# Designing a minibinder against a DUF3006 domain-containing protein

A leucine set among arginines and a lysine on one helix marks the binding site on this target, a bacterial DUF3006 domain-containing protein.

Target: MKEKAVIDRIEGSLAVLLVGEEEREMVVPLAHLPQGVEAGDWLRVEMEEGRLVGATLDPQETQARRQRIQAKLQRLLERGRRPGGS

Starting binder: MSFEEMKKIFLNFARSYTREQFVEFKNFMEKEIKELENEKDPLMRKFAKQLKRILKLMEKEFEKEEKKRQ

This is the structural model for those sequences.
């Protein structure tokens, strides 16, 4: 079964993932994830009987989330320049 | 854009606002912050914390400028 997950935090040799829409916490060894992952990276994970059996980076999802932050910042800046308007 | 760059820009906004303008902007910013706080993405929650700090600073700056004009 394939699901989306995000790396919530890395604690030593362990990574804490939030898996699926329900944001189930799952702790996995960092060594089981692609090299160079960081908190905030999105993954496509493969699950069998509640176990992680595969994980790959999802750079499109990661980039989409960062673009959303940038878009929100631009809206705040635009509104701040013209308060009370659109 | 760094936190310090954002802070400088937003404080300049606060210095130029009337009370009505500040209230409207504060309400807008608070709504955006709440949406970000509920995000699954840790980077969005971090961004929300930065904005909360900036809003508190804006409020202090607005109050200082308002007193000068009275």
């Amino acid at each position: 079964m394939k699901e989306k997950a995000v790396i919530d935090r890395i604690e030593g040799s362990l990574a804490v993932l939030l898996v699926g829409e329900e944001e189930r916490e799952m702790v996995v060894p960092l060594a089981h994830l692609p090299q160079g992952v960081e908190a905030g990276d999105w993954l496509r994970v493969e699950m069998e009987e509640g176990r992680l059996v595969g994980a790959t980076l999802d750079p499109q999802e990661t980039q989409a989330r960062r673009q959303r932050i940038q878009a929100k910042l631009q809206r705040l800046l635009e509104r701040g320049r013209r308060p009370g308007g659109s | 854009m760094s936190f310090e760059e954002m802070k400088k820009i937003f404080l300049n906004f606060a210095r130029s606002y009337t009370r009505e303008q500040f209230v409207e902007f504060k309400n807008f910013m608070e709504k955006e912050i709440k949406e970000l706080e509920n995000e699954k993405d840790p980077l969005m929650r971090k961004f929300a914390k930065q904005l909360k700090r900036i809003l508190k600073l804006m409020e202090k700056e607005f109050e200082k400028e308002e007193k000068k004009r009275q």

That leucine, target Leu76, faces a three-helix binder of 70 residues. All structures and binding outcomes here are computed, not measured. Each trial mutates the running best binder, initially the starting design.

## Trial 1: F10Y and F13Y

Q: In binder helix 1, Phe10 touches target Leu73, Leu76 and Leu77, while Phe13 touches target Leu77, Gly80 and Arg81. How do two tyrosines affect the favourability of binding?

A: It is predicted to be essentially unaffected. Both hydrogen-bond to the target's Leu77 backbone, perhaps offsetting position 10's lost packing against Leu73 and Leu76.

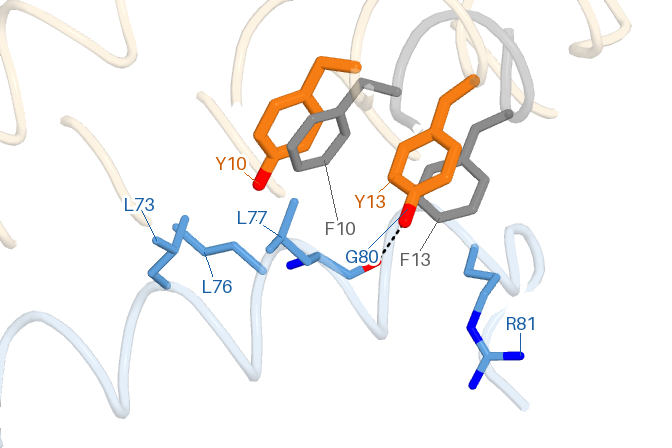
F10Y and F13Y, old side chains gray and new orange, with target Leu73, Leu76, Leu77, Gly80 and Arg81 in blue. Here and below, any dashes link polar atoms that lie close in one sampled model; the description keeps to bonds found in a majority of the models.

## Trial 2: F13G and F25K

Q: Binder Phe13 and helix 2's Phe25 share target Gly80, and Phe25 also meets Arg79. How does this variant stack up against the running best?

A: Behind it in predicted binding. No reliable pose emerges, but removing two rings plausibly weakens the hydrophobic face.

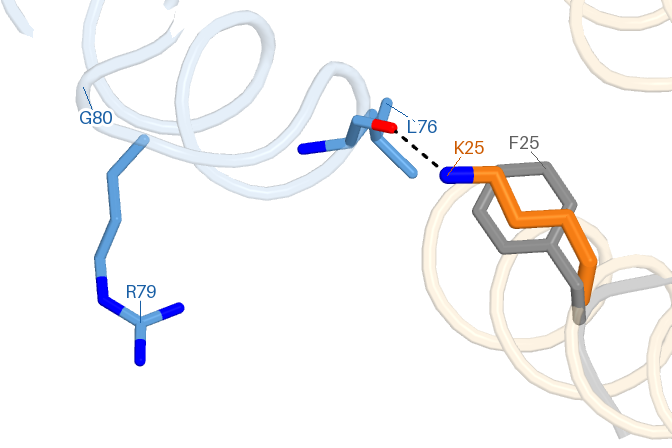
F25K with target Leu76, Arg79 and Gly80.

## Trial 3: E35F and L43E

Q: Binder Glu35, in helix 2, pairs with target Lys72; Leu43, in helix 3, touches target Ile69. What happens to binding?

A: It is predicted to stay put. Phe35 finds no lasting partner and Glu43 meets target Gly40, suggesting neither old contact is essential.

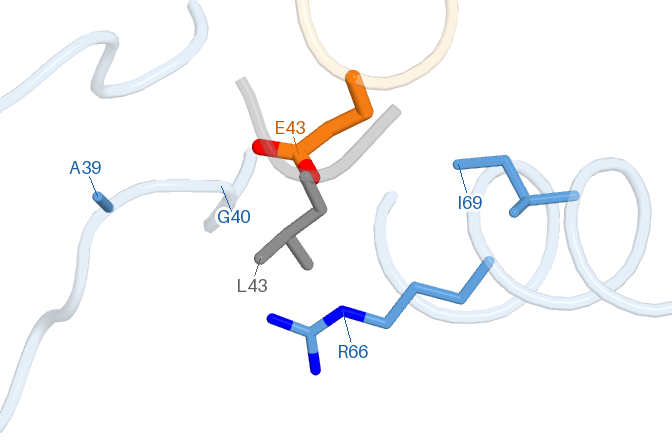
L43E with target Gly40 and Ile69.

## Trial 4: Y17I and L43W

Q: Binder loop residue Tyr17 hydrogen-bonds to the target's Gly80 backbone and rests on Pro83; Leu43 touches target Ile69. How is binding favourability affected?

A: It goes down in the model. Trp43 reaches target Val6, Ala39, Gly40 and Ile69, but Ile17 only grazes Pro83. Losing the tyrosine's contacts may outweigh the added packing.

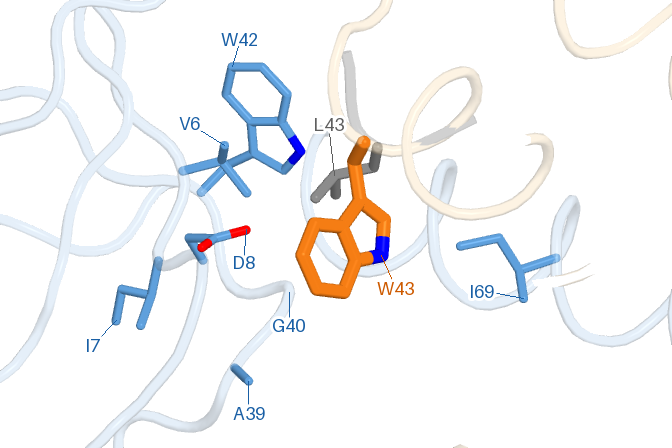
L43W, with the old binder overlaid on the new pose, near target Val6, Ala39, Gly40 and Ile69.

## Trial 5: Q21R and E32A

Q: In binder helix 2, Gln21 touches target Pro83; Glu32 pairs with target Lys72 and Arg75 and touches Leu76. How does this variant compare?

A: Roughly level in predicted binding. Arg21 hydrogen-bonds to the target backbone at Arg79 and Arg82, and binder Glu24 pairs with Arg79. These gains may balance the lost salt bridges and repulsion between Arg21 and target Arg79.

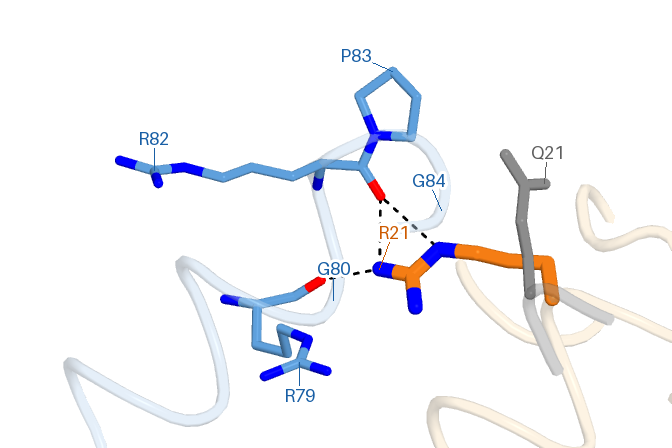
Q21R with target Arg79, Arg82 and Pro83.

## Trial 6: F25Y and L36T

Q: In binder helix 2, Phe25 lies against target Arg79 and Gly80, and Leu36 against target Lys72. What happens to binding?

A: It is predicted to rise sharply, making this the running best. Both positions keep their packing, and Tyr25 adds a hydrogen bond to the target's Leu76 backbone. That bond may explain the gain, though Thr36 could contribute.

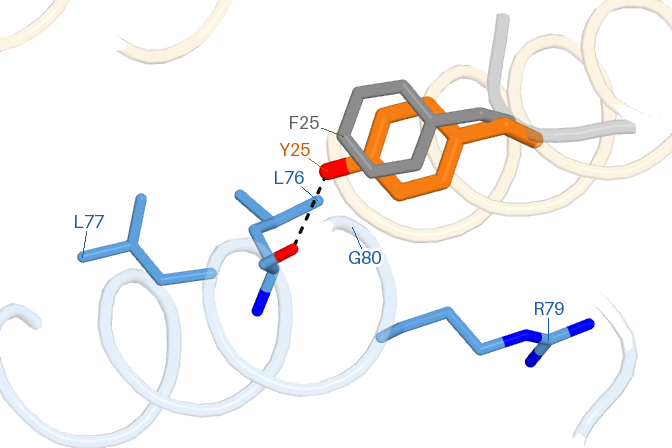
F25Y with target Leu76, Arg79 and Gly80.

## Trial 7: E24L and F28N

Q: In binder helix 2, Glu24 grazes target Gly84, and Phe28 covers target Arg75, Leu76 and Arg79. How is binding favourability affected?

A: It drops steeply in the model. Leu24 remains peripheral, while Asn28 touches only target Arg79. A small polar amide probably cannot replace a ring covering leucine.

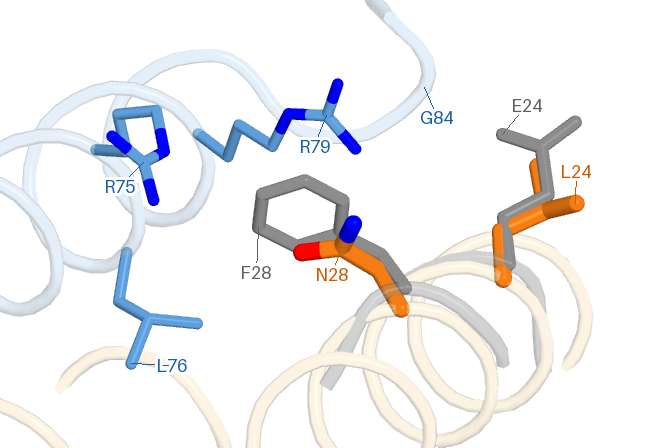
F28N and E24L with target Arg75, Leu76, Arg79 and Gly84.

## Trial 8: P42R and L43S

Q: In binder helix 3, Pro42 touches target strand residues Val6 and Asp8, and Leu43 now meets target Gly40. How does this variant stack up?

A: Behind the running best in predicted binding, although Arg42 pairs with target Asp8. Ser43 merely brushes target Ile69. Losing nonpolar packing, or a proline suited to starting a helix, may be responsible.

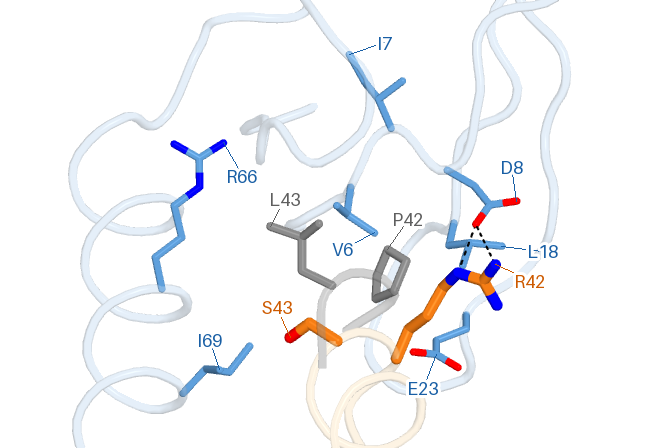
P42R and L43S with target Val6, Asp8 and Ile69.

## Trial 9: Q21M and R45I

Q: Binder Gln21 touches target Pro83, and helix 3's Arg45 pairs with target Glu23. What happens to binding?

A: It is predicted to fall sharply. Met21 keeps its contact, but Ile45 has no stable partner, so the missing salt bridge is the likelier cause.

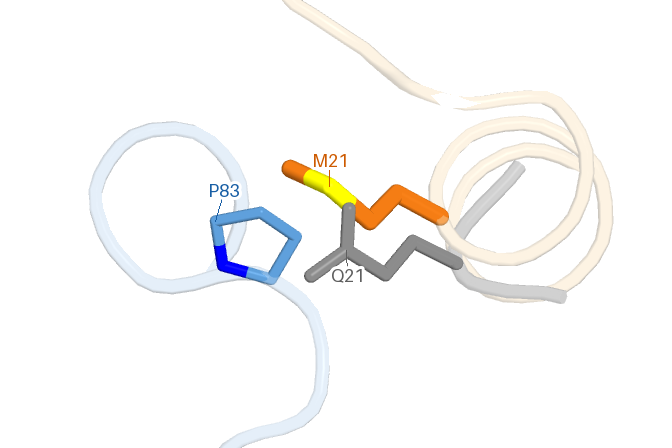
Q21M with target Pro83.

## Trial 10: F13H and E39L

Q: Binder Phe13 covers target Leu77, Gly80 and Arg81; loop residue Glu39 pairs with target Arg68 and Lys72. How is binding favourability affected?

A: The model has it far lower. His13 hydrogen-bonds to the target's Gly80 backbone but leaves Leu77, and Leu39 merely rests on target Arg68. Lost packing and lost salt bridges may both matter.

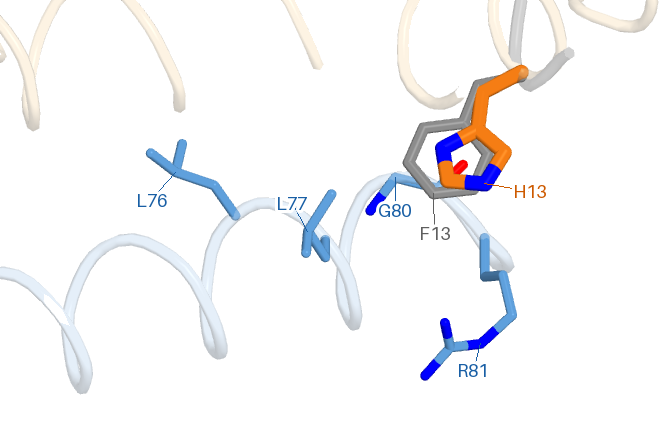
F13H with target Leu77, Gly80 and Arg81.

## Trial 11: D41E and L43I

Q: Binder loop residue Asp41 touches target Trp42 and pairs with Arg65; Leu43 meets target Gly40. How does this variant compare?

A: Far behind in predicted binding. Glu41 leaves target Trp42 but pairs with Arg65 and Arg68, and Ile43 adds packing. The contacts do not readily explain the drop.

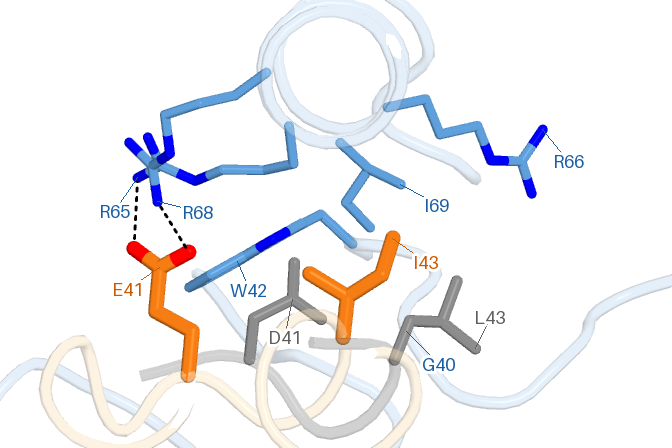
D41E and L43I with target Gly40, Trp42, Arg65 and Arg68.

## Trial 12: M29F and L43M

Q: Binder Met29, in helix 2, touches target Leu76, and Leu43 touches target Gly40. What happens to binding?

A: It is expected to go up, and this becomes the running best. Phe29 stays on target Leu76, while flexible Met43 adds target Val6 and Asp8. Either could improve the fit.

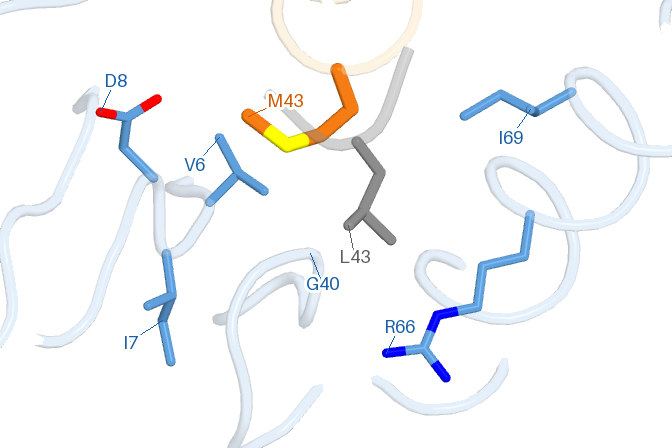
L43M with target Val6, Asp8 and Gly40.

## Trial 13: D41I and M43L

Q: Binder Asp41 pairs with target Arg65, and Met43 spans target Val6, Asp8 and Gly40. How is binding favourability affected?

A: It falls greatly in the model. Ile41 touches target Trp42 and Arg65 without a salt bridge, and Leu43 only skims target Ile69. Both losses plausibly contribute.

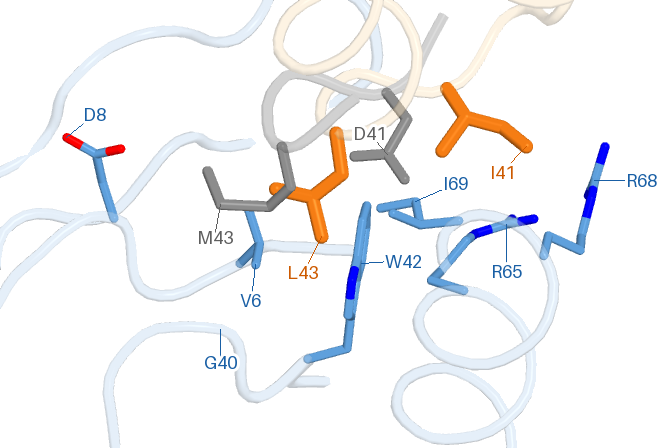
D41I and M43L with target Val6, Trp42, Arg65 and Ile69.

## Trial 14: Q21K and M44P

Q: Binder Gln21 touches target Pro83; helix 3's Met44 lies across target Arg68, Ile69 and Lys72. How does this variant stack up?

A: Far behind in predicted binding. Lys21 makes the backbone hydrogen bonds that arginine makes in trial 5, so suspicion falls on Pro44, which retains only target Ile69 and may distort its own helix.

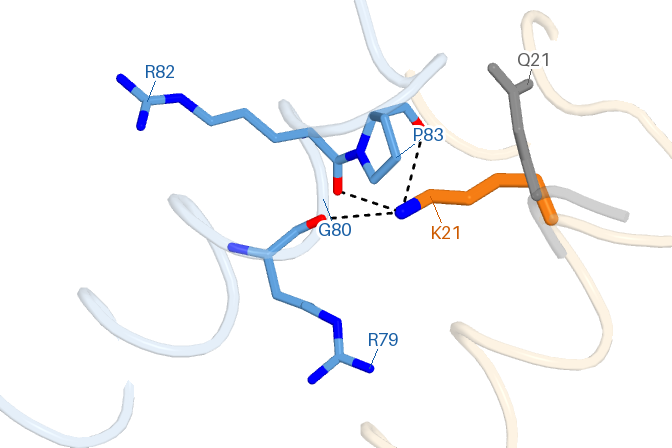
Q21K with target Arg79, Arg82 and Pro83.

## Trial 15: E32K and D41N

Q: Binder Glu32 touches target Leu76 and pairs with Arg75; Asp41 pairs with target Arg65. What happens to binding?

A: It is predicted to go down. Lys32 brings positive charge near target Arg75, and Asn41 touches only target Trp42. Both changes probably suit this basic helix less well.

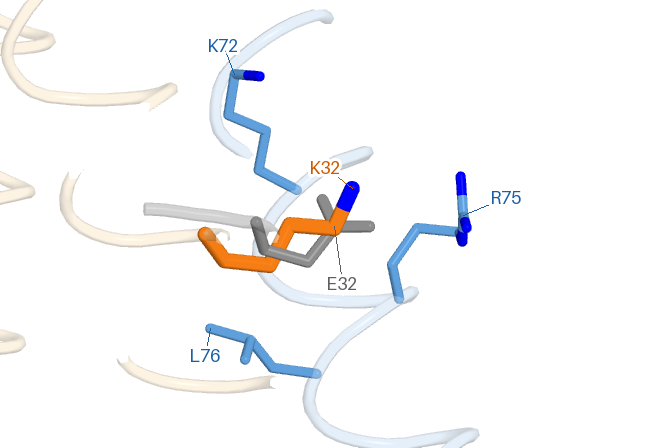
E32K with target Lys72, Arg75 and Leu76.

## Trial 16: E32D and K40D

Q: Binder Glu32 meets target Arg75 and Leu76, while loop residue Lys40 brushes target Glu23 and Arg65. How is binding favourability affected?

A: It goes up in the model, and both mutations are kept. Asp32 retains target Leu76 but loses the salt bridge. Asp40 makes a backbone hydrogen bond to target Arg65, though it sits near acidic Glu23. That bond, or more negative charge facing the basic helix, may explain the gain.

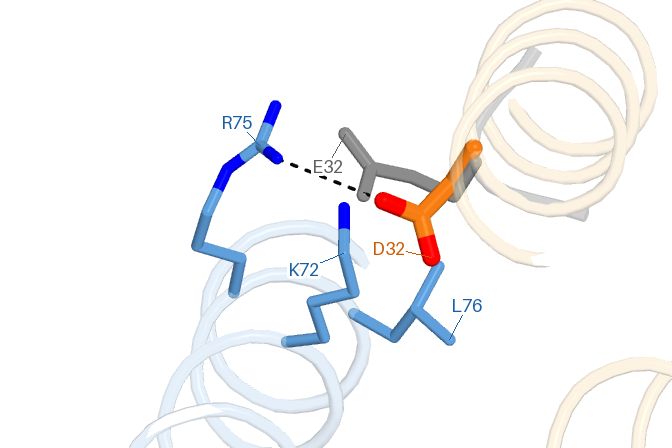
E32D with target Lys72, Arg75 and Leu76.

## What the target wants

The overall best carries F25Y, M29F, E32D, L36T, K40D and L43M, and is predicted to bind far better than the start.

Final binder: MSFEEMKKIFLNFARSYTREQFVEYKNFFEKDIKETENEDDPMMRKFAKQLKRILKLMEKEFEKEEKKRQ

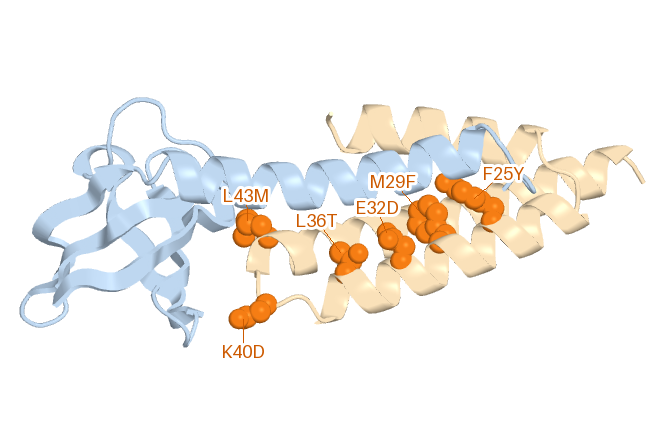
The final complex, with target pale blue, binder pale orange and mutated side chains as orange spheres.

Because mutations come in pairs, individual preferences are inferences. The predictions favor aromatic residues at binder positions 10, 13, 17, 25, 28 and 29, covering the target from Leu73 to Pro83. Tyrosines at 17 and 25 also hydrogen-bond to its backbone.

They favor an acidic binder loop at 39 to 41, facing target Arg65, Arg68 and Lys72. In binder helix 3, they favor Pro42 and Met43 against the target's strands, Met44 against its helix, and Arg45 paired with target Glu23. Salt bridges from binder positions 32 and 35 appear dispensable.

The predictions discourage shrinking the aromatic residues, replacing Glu39, Asp41 or Arg45, and placing lysine at 32 or proline at 44 in the binder. Even conservative mutations that add contacts can lower predicted binding.